Substitutions in a minibinder against a CS domain-containing protein

The starting design is a 77-residue minibinder that lays two helices against a CS domain-containing protein from Clupeocephala. The target sequence may represent just one domain of that protein.

Target: MNKPKIVRPEESQPARAVWFDRKKYVTINFMVQRPKNVQVDIQPDKMILCCRNDTDDIFYNEFNFFDKVEINDSRERVYDRTINILLRKLKPDVAWPYLQKDSAKPNWIAVDFDNWRDWANEENDGKEEFDRYMDMMQEMSSSNKGEAPDMGDLSDSD

Starting design: SLKAEIASYAAQIMYYMMRLNALRAELAANPGDEDIEDEIIEGEFILSMLIEDLWFAWKEYRKLKRQEKKEGKENNQ

Predicted complex (target, then binder):
């Protein structure tokens, strides 16, 4: 199906996004409250997002992917608090060290660490201990204690 | 130092986790409040950046400690 060309609005701002990489897919969540007038164009090497939130702020994002995607297996879905993008990687065994082609990271991109894994690299050593520490902080935050737990000495995993 | 950076990131993460908990409770009491929702979005994004920073500082610290052990053993000959 032919999509109309997305035109950059005269005034806009980039939506903030969190992303994570997997073997077959890259997931992006654009943080937009109750998005409306959502236009998404996913091409093999780039995507464009244009939308409004419920207070009529205008968002526009355009960037080139680190690597190419299969457009027929990629999709967007609009939710109440996010626009979810699923990109099917053309080369599923290649990890994306960045979301965008240029290594200079835009200030609107962050990694979704809750879902992030370095699935292609054994240097993810220590992730289990880090996740336990993060779980401890989450539990302490719910009890309103206010102090981060002691990390102790960091050691190599076996 | 990396250890001081790690402690700083952890403290900031704890602050934002607590702030988000309070904001979510406030939103539940005031459904649809756009100012509260905007604050939650902002806090969630900042938290994601801080967690990413903490993880990479944590990994770097572990690498340095591992290398100091290796250099210490090699230099003790």
């Amino acid at each position: 199906m032919n999509k109309p060309k997305i035109v950059r609005p005269e005034e806009s701002q980039p939506a903030r996004a969190v992303w994570f990489d997997r073997k077959k897919y890259v997931t992006i969540n654009f943080m937009v409250q109750r998005p409306k007038n959502v236009q998404v164009d996913i091409q093999p090497d780039k995507m464009i997002l244009c939308c409004r939130n419920d207070t009529d702020d205008i968002f526009y994002n355009e960037f080139n992917f680190f690597d190419k995607v299969e457009i027929n297996d990629s999709r967007e879905r609009v939710y109440d608090r996010t626009i979810n993008i699923l990109l099917r990687k053309l080369k599923p065994d290649v990890a994306w060290p960045y979301l965008q082609k240029d290594s200079a990271k835009p200030n609107w991109i962050a990694v979704d660490f809750d879902n992030w894994r370095d699935w292609a690299n054994e240097e993810n050593d220590g992730k289990e201990e880090f996740d336990r520490y993060m779980d401890m902080m989450q539990e302490m935050s719910s009890s309103n204690k206010g102090e981060a737990p002691d990390m102790g000495d960091l050691s190599d995993s076996d | 130092s990396l250890k001081a950076e790690i402690a700083s990131y952890a403290a900031q993460i704890m602050y934002y986790m607590m702030r988000l908990n309070a904001l979510r409770a406030e939103l539940a009491a005031n459904p649809g409040d756009e100012d509260i929702e905007d604050e939650i979005i902002e806090g969630e994004f900042i938290l994601s950046m801080l967690i990413e920073d903490l993880w990479f500082a944590w990994k770097e610290y572990r690498k340095l400690k591992r290398q100091e052990k290796k250099e210490g053993k090699e230099n003790n000959q």

All structures and effects on binding described here are computed, not measured.

Binder helix 1 uses A10, I13, M14, M17, M18 and N21 to follow the target from Y133 to E147, a methionine-rich helix and the loop after it. On binder helix 2, I51, L54, W55 and W58 gather around target F130, while F45 occupies a separate patch that includes target M31 and W108. Below, target residues are identified as such, and all others belong to the binder. Each candidate is made from and compared with the working design, the best one so far.

The first candidate carries E5→R in helix 1, where the glutamate has no lasting contact with the target. The substitution is predicted to be neutral and is not kept. Arginine finds no partner either, which probably explains why reversing the charge matters so little.

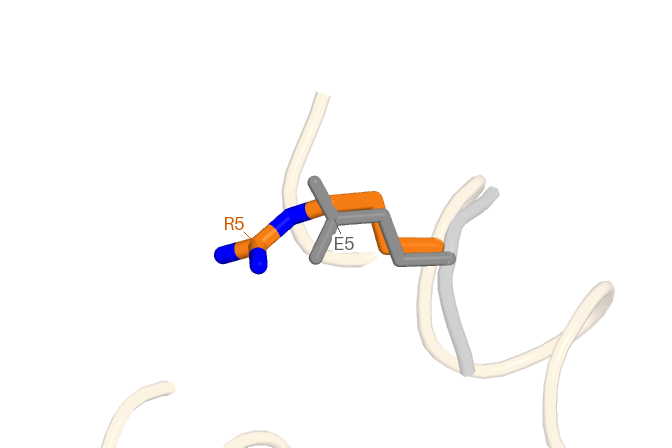
E5→R, with the old side chain in gray and the new one in orange; target residues, blue in the close-ups, are too distant to appear here. Each close-up shows one of several predicted models, with close polar atoms joined by dashes; the discussion ignores those that don't recur across predictions.

N75→L replaces an asparagine near the binder's C-terminus that does not engage the target. This is predicted to be neutral, and the working design stays as it is. The leucine is also unengaged, so its hydrophobic surface apparently adds nothing to the interface.

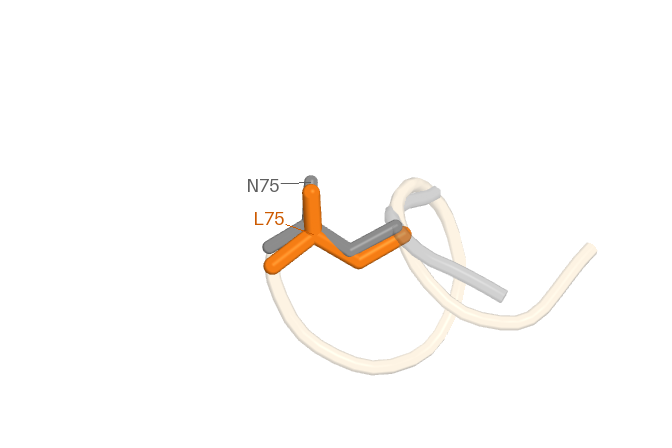
N75→L, with no target residue near enough to draw.

In R62→L, the original arginine only grazes target D125, G126, S155 and D156. The prediction is neutral, and R62 stays. Leucine rests against target G126, but contacts elsewhere disappear, including the salt bridge from E42 to target R16. Gains and losses may offset each other.

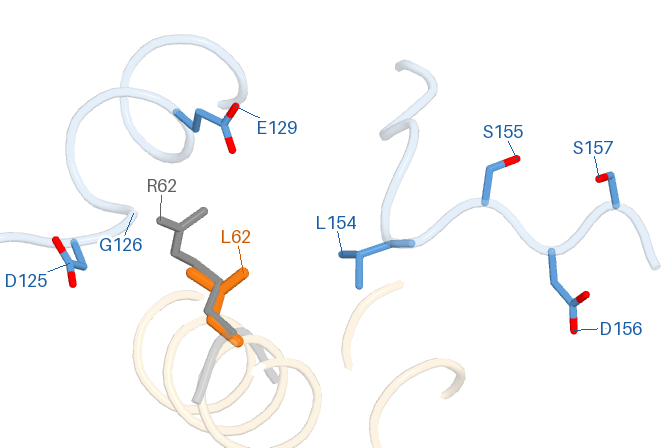
R62→L beside target D125, G126, S155 and D156.

M18→S shortens a helix 1 side chain that lies against target S141, N144 and G146. The candidate is predicted to be neutral and is set aside. Serine only brushes target S141, suggesting that the methionine's packing at this edge of the site is dispensable.

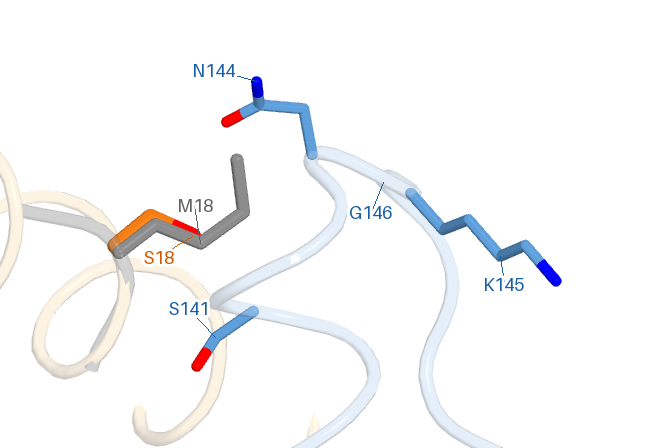
M18→S with target S141, N144, K145 and G146.

The next candidate combines I6→L/I13→V/N21→L. Beforehand, I6 touches target M151, I13 touches target M137, and N21 hydrogen-bonds to the side chain and backbone of target S141. The combination is predicted to be deleterious and is dropped. It cannot be placed reliably on the target, so its contacts are unknown. Leucine cannot make the asparagine's hydrogen bonds, and valine has less reach than isoleucine. Either could contribute, but no substitution is tested alone.

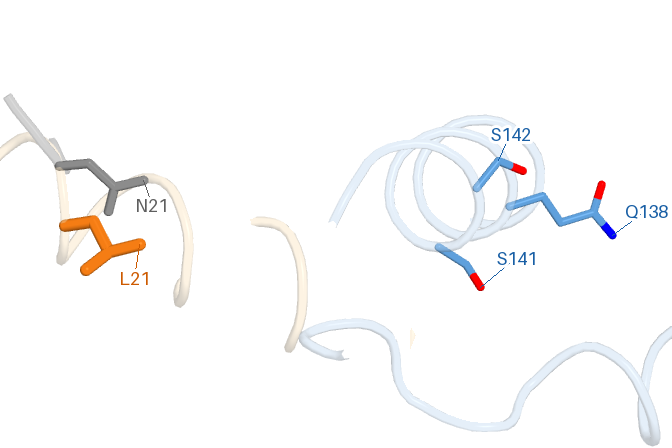
N21→L near target Q138, S141 and S142.

M14→K/S48→V/R66→Q alters both helices. M14 nestles among target M137, M140, S141, G146 and E147; S48 skims target V18, A110 and V111; and R66 forms salt bridges with target D125 and D156. Together the substitutions are predicted to be deleterious, and none is retained. No dependable bound arrangement emerges. Putting a charge among methionines and giving up salt bridges are both plausible costs, though their shares cannot be separated.

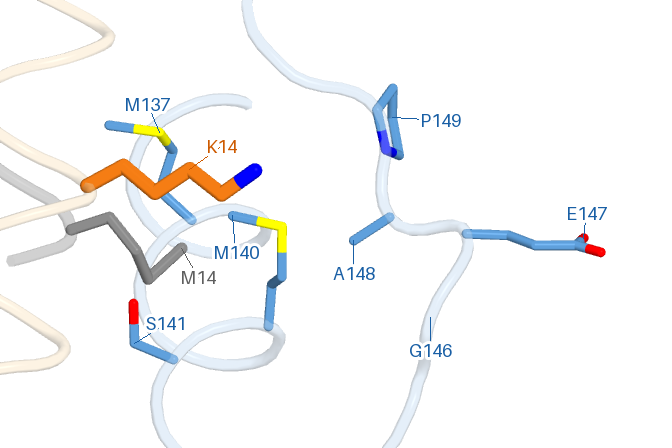
M14→K among target M137, M140, S141 and the loop from G146 to P149.

W58→H puts a smaller, more polar ring where tryptophan meets target E129, F130 and M151. Its predicted effect is neutral, so W58 remains. Histidine keeps only the contact with target M151. Elsewhere, I13 gains target M134 and A10 loses target Y133. The full tryptophan ring seems unnecessary, perhaps because its neighbors still cover target F130.

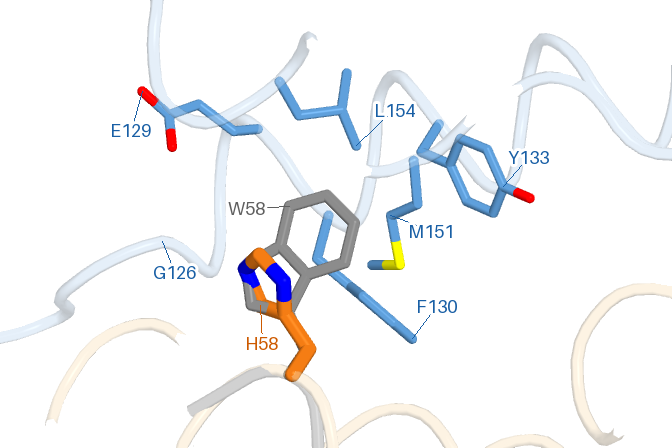
W58→H with target E129, F130, Y133 and M151.

In A10→R/G43→V/W55→Y, the alanine being replaced touches target Y133, the glycine has no stable partner, and the tryptophan lies against target F113, W116, N124, G126, K127 and F130. This candidate is predicted to be beneficial and becomes the working design. R10 hydrogen-bonds to target Y133 and the backbone of target P149, and rests on target Y133 and M151. Y55 retains target F113, W116, K127 and F130, while V43 makes no steady contact. Arginine's combination of a long aliphatic stem and a hydrogen-bonding tip is a plausible source of the gain, but the result belongs to the three substitutions together.

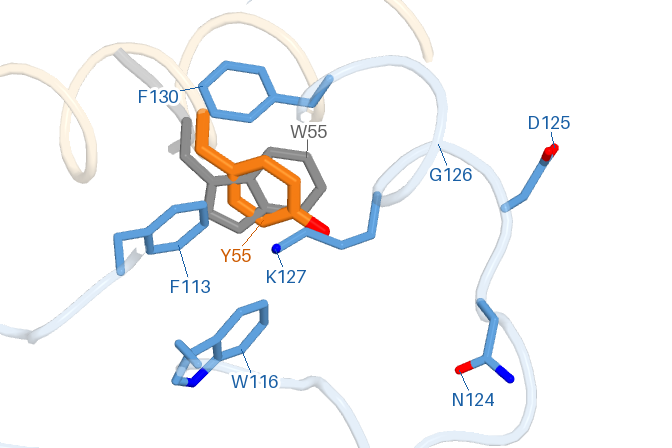
W55→Y beside target F113, W116, K127 and F130.

E68→L removes a charge late in helix 2, at a position with no regular target contact. It is predicted to be neutral and is not adopted. Leucine likewise stays out of the interface, the likely reason that little changes.

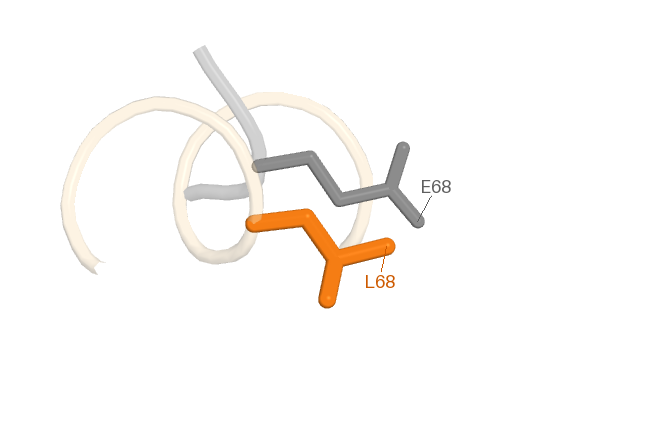
E68→L, with no target residue within drawing distance.

Y55→K exchanges the tyrosine lying against target F113, W116, K127 and F130 for a flexible, positively charged side chain. The substitution is predicted to be strongly deleterious, and Y55 stays. The binder no longer has a well-defined position on the target. Since tryptophan and tyrosine both fit here, this largely aromatic patch probably needs a ring, and lysine may also be repelled by target K127.

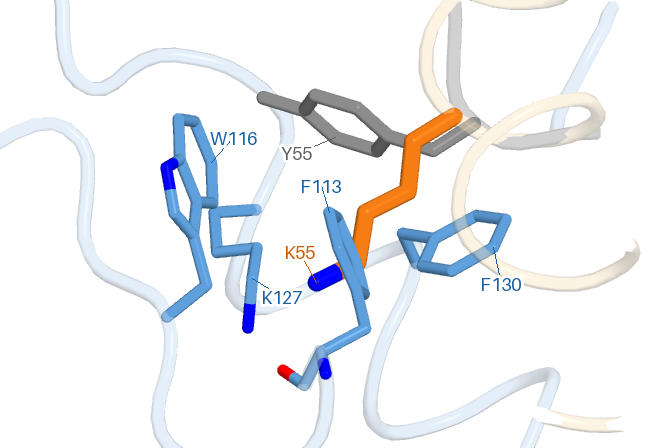
Y55→K overlaid on the earlier design's pose, with target F113, W116, K127 and F130.

E37→W replaces a glutamate that pairs with target R34 but also sits near the like charge of target D54. The predicted outcome is neutral, leaving E37 in place. Tryptophan makes no lasting contact, so removing an attraction and a repulsion together may roughly balance.

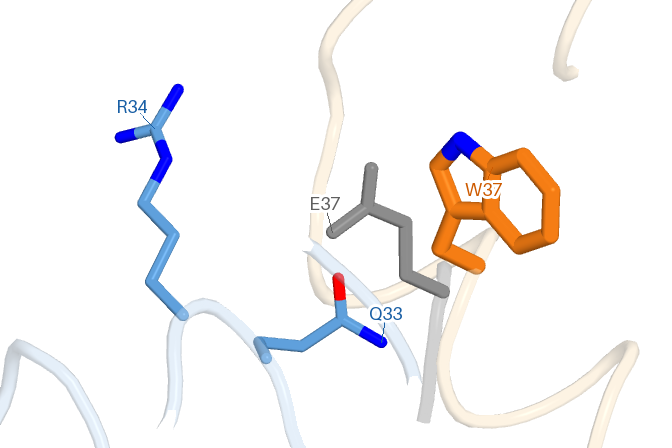
E37→W near target Q33 and R34.

With M17→F, a ring takes the place of a methionine touching target M137, Q138 and S141. This is predicted to be neutral and is not carried forward. Phenylalanine keeps those partners and also reaches target M134. The surface appears to accept either hydrophobic side chain without rewarding the extra contact.

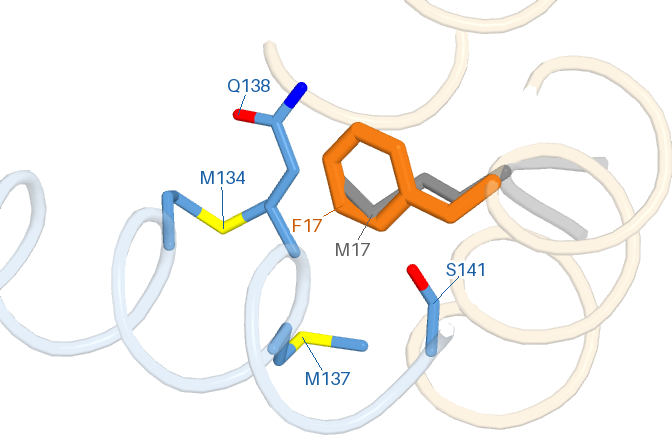
M17→F against target M134, M137, Q138 and S141.

Another candidate joins I6→F/M14→T/F45→S. In the working design, I6 only just reaches target M151, M14 sits between target M137, M140 and S141 and the target loop from G146 to A148, and F45 contacts target R16, M31, W108, I109 and A110. The set is predicted to be strongly deleterious and is discarded. Its placement is too uncertain to assign contacts. Small polar residues at 14 and 45 could strip hydrophobic packing from both helices at once, although a cost from F6 cannot be excluded.

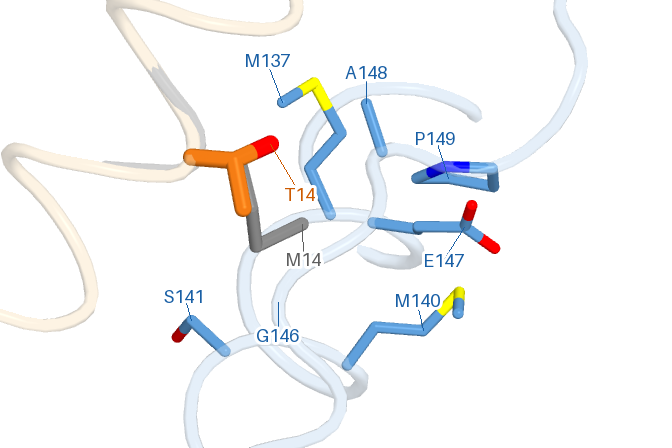
M14→T overlaid on the earlier design's pose, with target M137, M140, S141 and G146 to P149.

M18→K returns to the methionine beside target S141, N144 and G146. Lysine is predicted to be neutral here, and M18 is retained. K18 lies against target S141 and G146 and hydrogen-bonds to the backbone of target N144 and G146. Taken with the serine result, this suggests a tolerant position, where new hydrogen bonds may merely replace those to water.

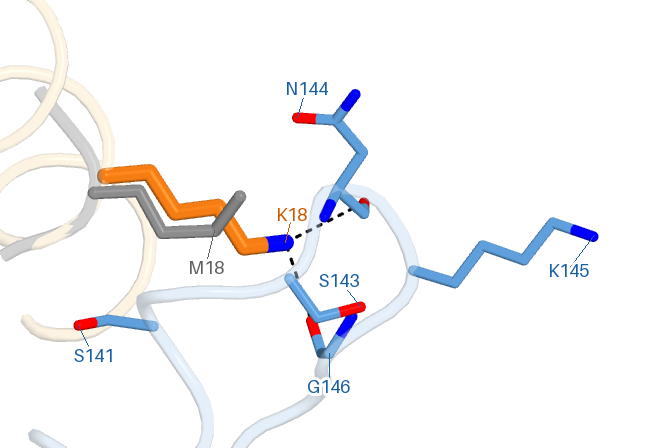
K18, from M18→K, alongside target S141, N144 and G146.

F45→Y adds a hydroxyl to the ring that contacts target R16, M31, W108, I109 and A110. The substitution is predicted to be strongly beneficial and enters the working design. The binder shifts on the target, and Y45 now rests against target Y25 and L86 and hydrogen-bonds to target T27, all on strands. E39 gains a salt bridge with target R77, and E42 with target R75. E34 leaves the like charge of target D54, while E37 loses its pairing with target R34. The hydroxyl probably favors a site that satisfies both ring and polar group, with better charge matching along helix 2 adding to the gain.

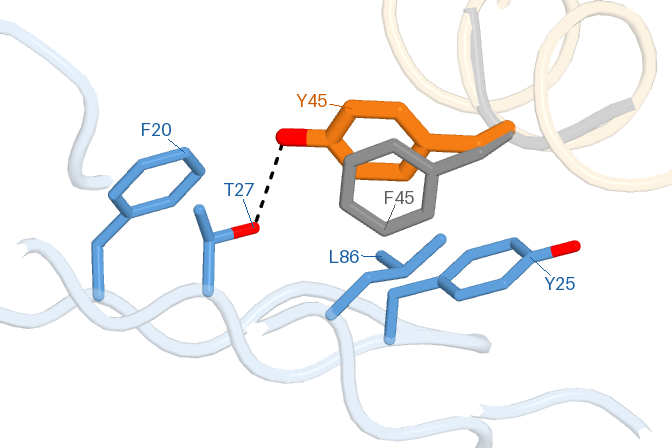
F45→Y, with the old binder overlaid on the new pose beside target F20, Y25, T27 and L86.

A11→S/D35→E/N75→L changes three residues that lack steady contact with the target. The candidate is predicted to be neutral and is not taken up. None of the new side chains engages the target, and a reshuffling of contacts around target E122 appears to matter little.

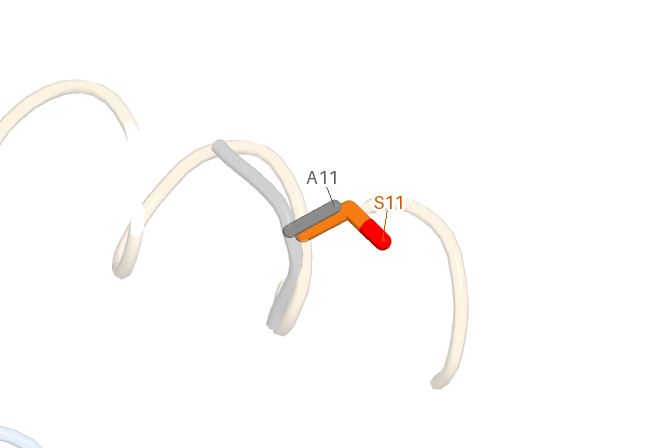
A11→S, with no target residue close enough to show.

The best design overall carries A10→R/G43→V/F45→Y/W55→Y. It is predicted to be far better than the starting design, and its interface is modelled with confidence.

Final design: SLKAEIASYRAQIMYYMMRLNALRAELAANPGDEDIEDEIIEVEYILSMLIEDLYFAWKEYRKLKRQEKKEGKENNQ

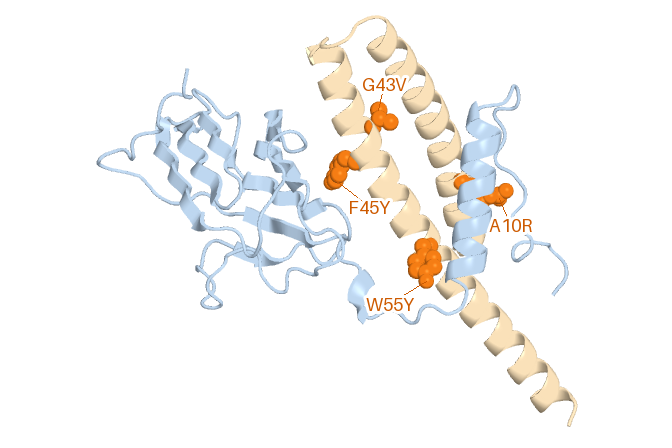
The final complex, with the target in pale blue, the binder in pale orange and side chains that differ from the start as orange spheres.

The predictions favor a binder that covers the target's hydrophobic helical surface, from F130 to M140, while also reaching its strands. The clearest preferences are tyrosine at 45, for packing and a hydrogen bond to target T27, and an aromatic ring at 55, which joins I51, L54 and W58 around target F130. On helix 1, the favored pattern is arginine at 10, hydrophobic side chains at 13, 14 and 17, and a hydrogen-bonding residue at 21, though of these only 17 is varied alone. In the final model, acidic residues at 39 and 42 meet target R77, and those at 52 and 53 meet target R22, but these pairings are untested by substitution.

Positions 17, 18, 58 and 62 tolerate the replacements tried, and changes confined to residues outside the interface bring no predicted gain. The predictions argue against lysine at 55 and, less directly, against combinations that put charged or small polar residues at 14, remove the ring at 45 or give up the hydrogen bonds at 21.